The target was a CTLH domain-containing protein.

Target sequence: MASSSTNQAVLAMIVQFLKEENLIESAHSLERESGCIFDMKYFEVMVLEGELDEAEKYLSGFIRIHDNLDSTRIFFELRKQKFLEALDKNERHKALDILTNEFKDFMPYSDTIYRDATLLLTLDDFRRCGALSKYGNAKAERQFMMNALKKLFTENPRLRLKMQPPTFKNSNFLRRLVLGDSKRSTNARLN

Starting minibinder sequence: MTPLERLARRMARRLGATDPEDLDVVYQAAEILLEFFPDPDDVDFEAFPADDERQLFDGPEGPN

All structures and outcomes below were computed, and none was confirmed by experiment.

## Variant 1: F57E

Applied to the starting design, F57E was predicted to be binding-neutral. Binder loop residue F57 had nestled in a largely hydrophobic target pocket formed by F76, K80, F83, L84, F103, A117 and L120, whereas the glutamate lay against target A131. New contacts from binder Q55, P60 and P63 to target T112, I113 and Y109, respectively, may have offset the loss. The mutation was not kept.

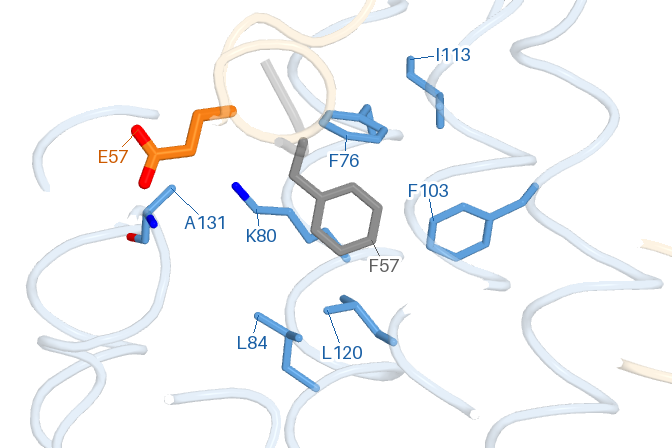
F57E, with the old side chain in gray, the new one in orange and target residues, including F76, K80, L120 and A131, in blue. Here and below, any dashes link polar atoms that lie close in one sampled model; only those that persist from model to model count as bonds in the text.

## Variant 2: I32V/L56R

As a result of I32V/L56R, predicted affinity decreased. I32, in binder helix 2, had rested against target Y114 and T118, and loop residue L56 against target D116, L120 and C129. The variant could not be placed reliably, so neither the shorter side chain nor the added charge could be singled out. Both were discarded.

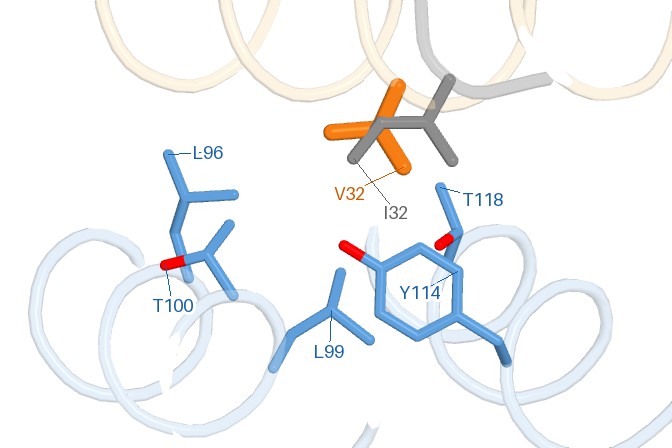
I32V beside target L96, L99, T100, Y114 and T118.

## Variant 3: F36D

Modelling suggested that F36D hindered recognition of the target. The phenylalanine in binder helix 2 had lain against target Y114 and R115, while the aspartate only grazed R115. A negative charge near that arginine was apparently a poor substitute for the ring's broad surface, and F36 was retained.

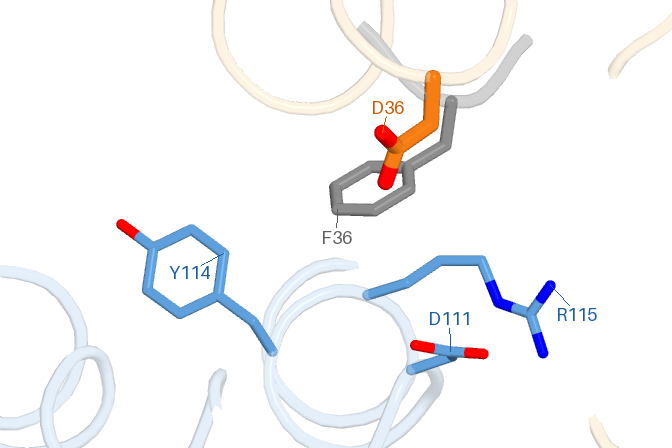
F36D near target D111, Y114 and R115.

## Variant 4: I32L/F36M

For I32L/F36M, the computed verdict was an impaired binder. In helix 2, L32 preserved the contacts with target Y114 and T118 and added L99, while M36 kept target R115 but lost Y114. As with F36D, removal of the aromatic ring was a plausible cause, although the two mutations were not separated. Neither was kept.

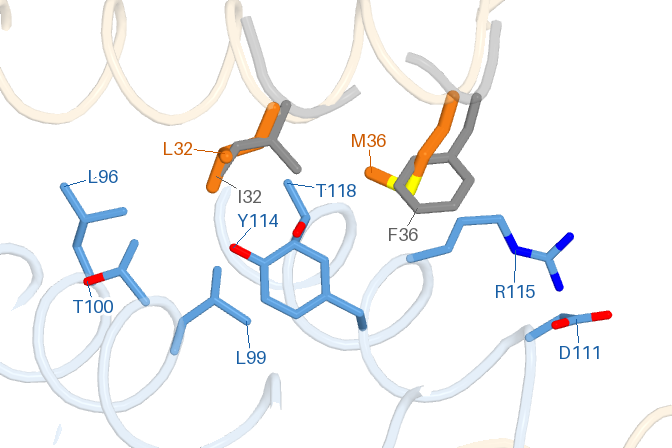
I32L/F36M among target residues including L99, Y114, R115 and T118.

## Variant 5: V25L

Applied to the best design so far, still the starting sequence, V25L was predicted to disfavor binding. The valine in binder helix 2 had fitted against target R92, H93 and L96. With leucine, no dependable arrangement of the complex emerged, so crowding by the larger side chain remained a conjecture. V25 stayed.

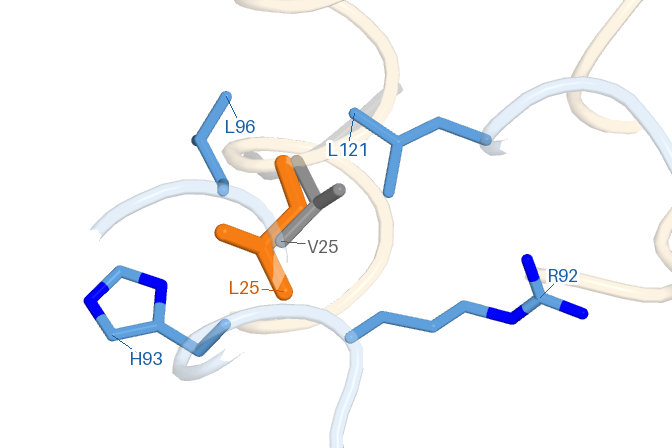
V25L, overlaid on the earlier design's pose, with target R92, H93, L96 and L121.

## Variant 6: L33F

With L33F, modelled affinity fell. The leucine in binder helix 2 had contacted the helical target residues T118 and L119. A rigid ring may have been too bulky there, but the variant's position on the target was too uncertain to show this. The mutation was dropped.

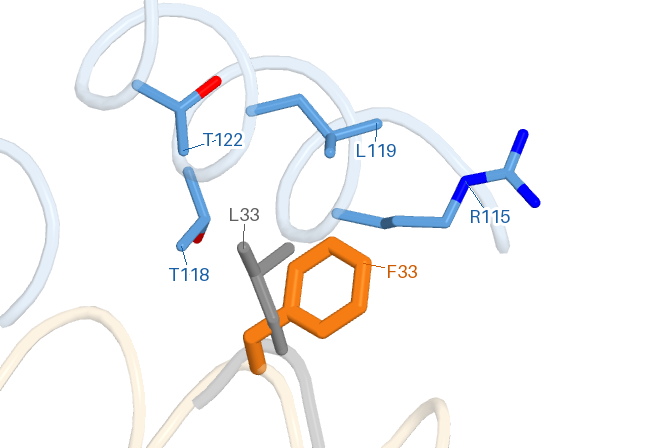
L33F, superimposed on the earlier design's pose, with target R115, T118, L119 and T122.

## Variant 7: E21D/L33R

The model suggested that E21D/L33R weakened recognition of the target. In binder helix 2, E21 had contacted target H93, whereas D21 only brushed T100. R33 gave up the leucine's packing against target T118 and L119, instead contacting T122 and hydrogen-bonding to its backbone. The binder also shifted: its R14 gained a salt bridge to target D124, while its L15 traded target T122 and L123 for L121. The new polar contacts seemingly failed to repay the lost packing, though neither mutation was tested alone. Both were set aside.

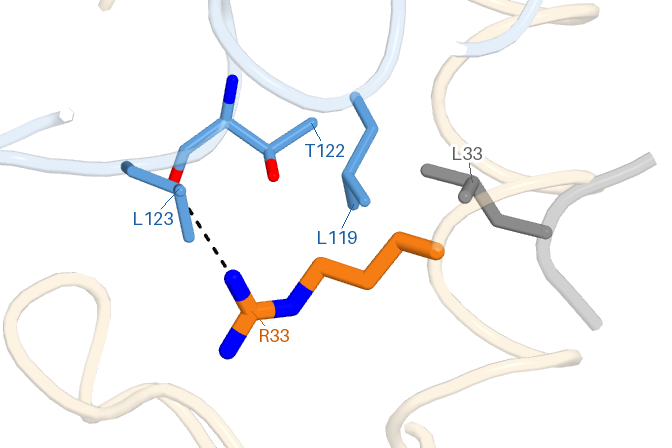
L33R, with the old binder overlaid on the new pose, beside target L119, T122 and L123.

## Variant 8: A29D/F45N

The prediction for A29D/F45N was a severely impaired binder. A29 in binder helix 2 had sat against target L121, and F45 in helix 3 against target T122. No reliable binding mode was obtained. Placing a charge against a leucine and removing an aromatic contact could each have been costly, and the pair was rejected.

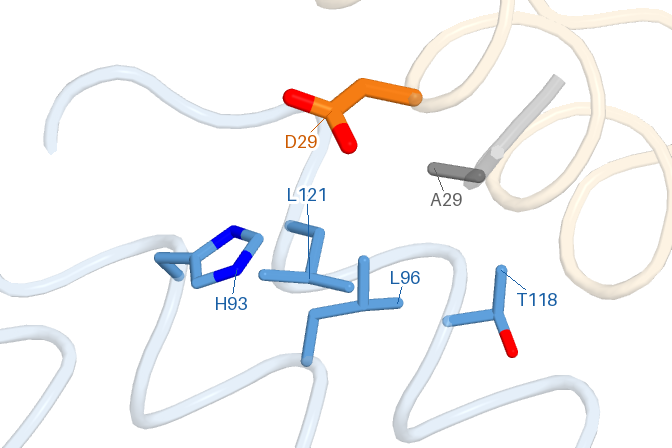
A29D, overlaid on the earlier design's pose, with target H93, L96, T118 and L121.

## Variant 9: D51M

Introduced into the starting design, D51M was predicted to favor binding. The aspartate, in a binder loop, had made no consistent contact with the target. The methionine entered the pocket used by binder F57 in the starting design, touching target K80, F83, L84, F103, D116, A117 and L120. The binder shifted, bringing its E21 and D24 into new interactions with target H93 and breaking the salt bridge between its R54 and target D116. The gain may have reflected nonpolar packing, removal of a negative charge unsuited to the neighborhood of D116, or both. This variant became the best design so far.

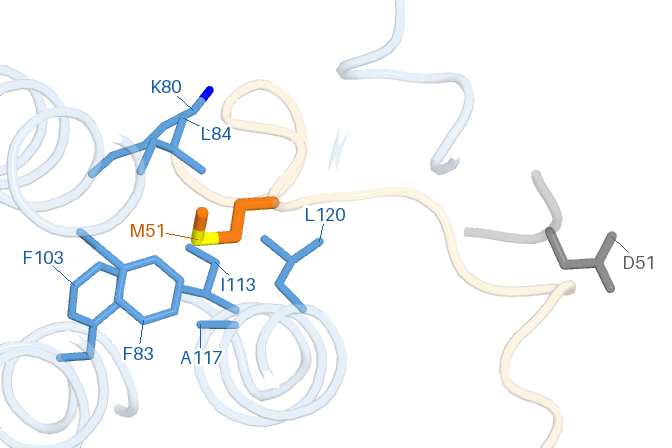
D51M, with the old binder superimposed on the new pose, among target residues including K80, F83, F103 and L120.

## Variant 10: M11I

As a result of M11I, expected affinity increased. Both side chains at this position in binder helix 1 contacted target T122, and nearby binder L15 picked up a contact with target D124. The stiffer, branched isoleucine may have seated the helix better, although the contacts explained little of the gain. M11I was carried forward with D51M.

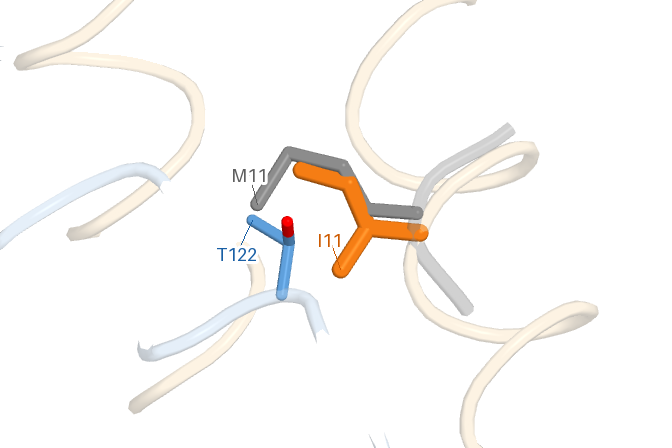
M11I next to target T122.

## Variant 11: M51S/L56I

Modelling suggested that M51S/L56I had little effect on recognition of the target. In the binder loop, M51 had occupied the pocket around target F76, F83 and F103, whereas serine found no lasting partner. L56, by then lying against target T72, R73, F76, F106, Y109 and I113, gave way to an isoleucine that contacted D116. The contacts did not explain why so much lost packing was tolerated, but the result argued against an essential role for the methionine. Neither mutation was adopted.

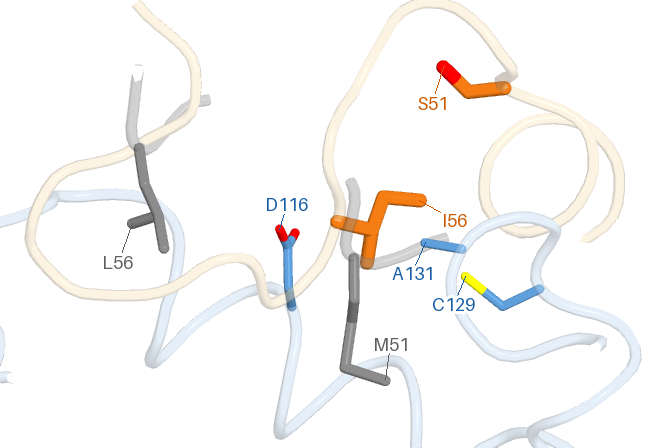
M51S/L56I, with the old binder overlaid on the new pose, near target D116, C129 and A131.

## Variant 12: D58G

For D58G, the computed verdict was an equivalent binder. Neither residue at this loop position engaged the target consistently. Contacts gained elsewhere, including a salt bridge from binder E53 to target R73, brought no evident benefit, and D58 was retained.

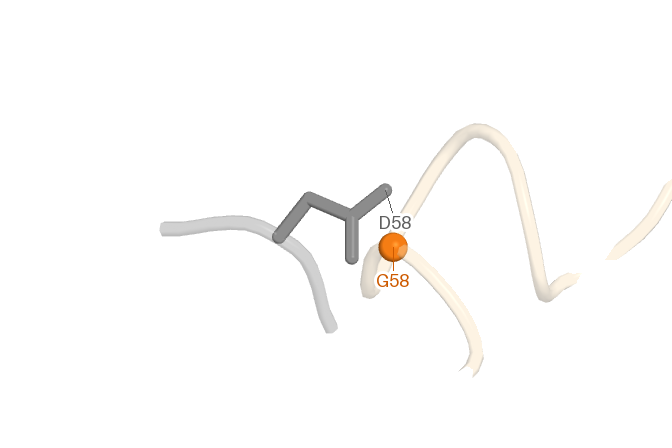
D58G, with no target residue near enough to be drawn.

## Variant 13: D52W/N64F

Applied to the best design so far, D52W/N64F was predicted to be neutral for binding. Neither original loop residue had held a stable contact. With the binder repositioned, W52 met target D116, while the terminal F64 lay against target L69, T72, R73, F76, Y109 and I113 and formed a backbone hydrogen bond to R73. The cost of ordering a flexible tail may have cancelled the added packing. The pair was not kept.

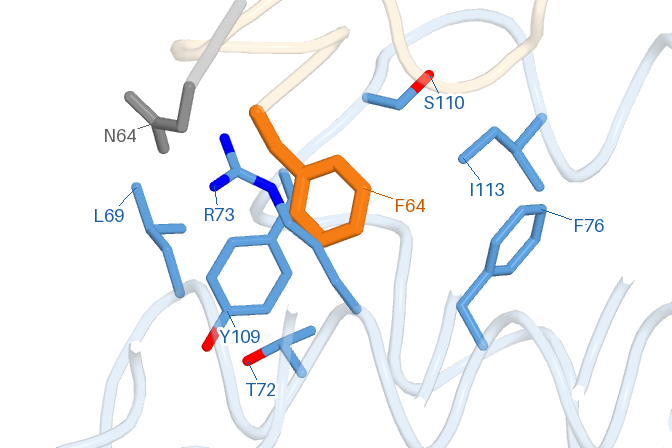
N64F, with the old binder superimposed on the new pose, among target residues including L69, R73, F76 and Y109.

## Variant 14: L33Y

Following L33Y, predicted affinity dropped sharply. The leucine in binder helix 2 had packed against target T118 and L119, whereas the tyrosine variant had no trustworthy placement. Together with L33F and E21D/L33R, this suggested a site suited to a medium-sized aliphatic side chain and intolerant of extra bulk or polarity. L33 was retained.

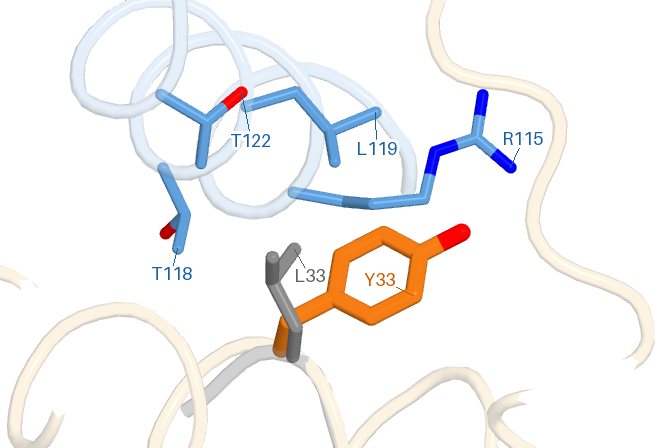
L33Y beside target R115, T118, L119 and T122.

## Variant 15: F48L

The model indicated that F48L left recognition of the target about the same. In binder helix 3, F48 had contacted target D116, L119, L120 and L123, while the leucine met L123, R128 and C129. Neighboring binder P49 took up target D116, L120 and C129, which may have compensated for the missing ring. The mutation was not adopted.

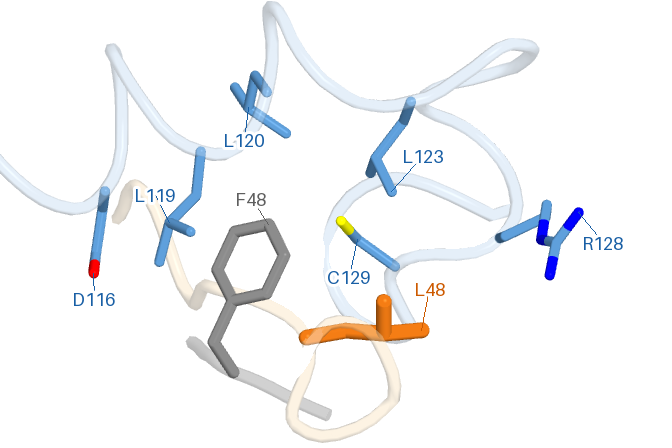
F48L with target D116, L119, L120, L123, R128 and C129.

## Variant 16: R14K

The prediction for R14K was a comparable binder. Arginine and lysine at this position in binder helix 1 both placed a positive charge near target R128, so any repulsion presumably persisted. R14 stayed.

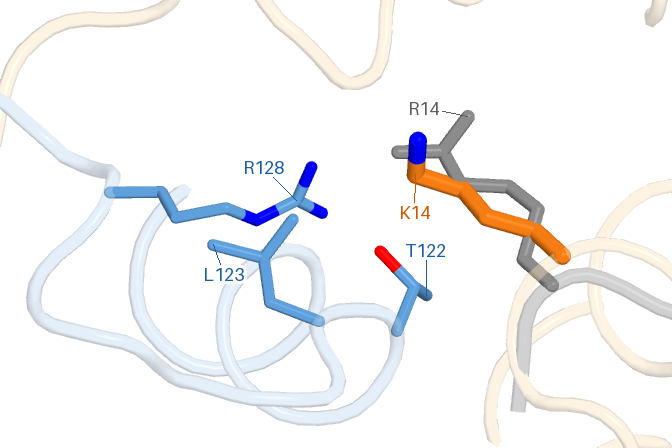
R14K near target T122, L123 and R128.

## Variant 17: Q28R/P49E

Applied to the best design so far, Q28R/P49E was predicted to favor binding strongly. In binder helix 2, R28 contacted target L96, as the glutamine had. In helix 3, P49 had only skimmed target D116 and C129, whereas E49 packed against L123 and R128, formed a salt bridge with R128 and made a backbone-to-backbone hydrogen bond with G130. The binder shifted, its F45 reaching target L119, its F48 reaching target C129, and its M51 backbone bonding to that of target A131. The contacts pointed to charge pairing and to replacement of proline, which lacks a backbone NH, but a contribution from Q28R could not be excluded. Both mutations were kept.

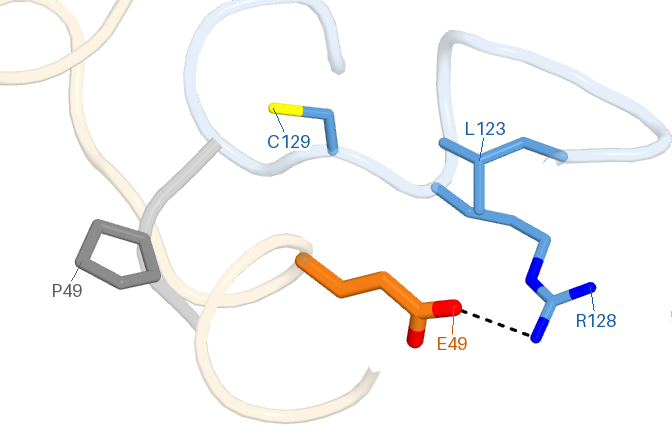
P49E, with the old binder overlaid on the new pose, beside target L123, R128 and C129.

## Final design

The best design overall carried M11I/Q28R/P49E/D51M. Its interface was modelled with confidence, and it was predicted to bind far better than the starting design.

Final sequence: MTPLERLARRIARRLGATDPEDLDVVYRAAEILLEFFPDPDDVDFEAFEAMDERQLFDGPEGPN

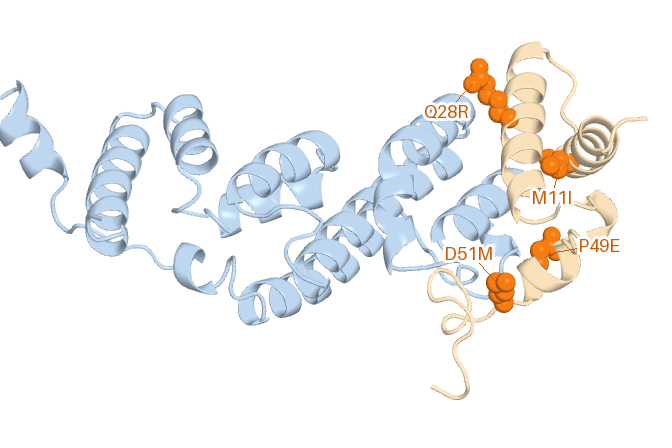
The final complex, with the target in pale blue, the binder in pale orange and the side chains that differ from the start as orange spheres.

## What the predictions favored

The predictions favored closely fitted nonpolar side chains along binder helix 2: valine at 25 against target R92 and H93, isoleucine at 32 against Y114 and T118, leucine at 33 against T118 and L119, and an aromatic ring at 36 against Y114 and R115. Binder I11, L15 and F45 gathered around target T122, with isoleucine preferred to methionine at 11. The largest improvement included a glutamate at binder position 49, which paired with target R128, and came with backbone hydrogen bonds to the adjoining target loop.

The binder's C-terminal loop was more permissive. Methionine was favored over aspartate at 51, yet in the final model binder F57 again occupied the pocket at target F76, K80 and L120, and several variants that added or removed loop packing made little difference.

The predictions argued against enlarging binder V25, placing aromatic residues at 33 or replacing F36 with aspartate. On the less direct evidence of paired mutations, they also argued against charges at 29 or 33 and against removing the ring at 45.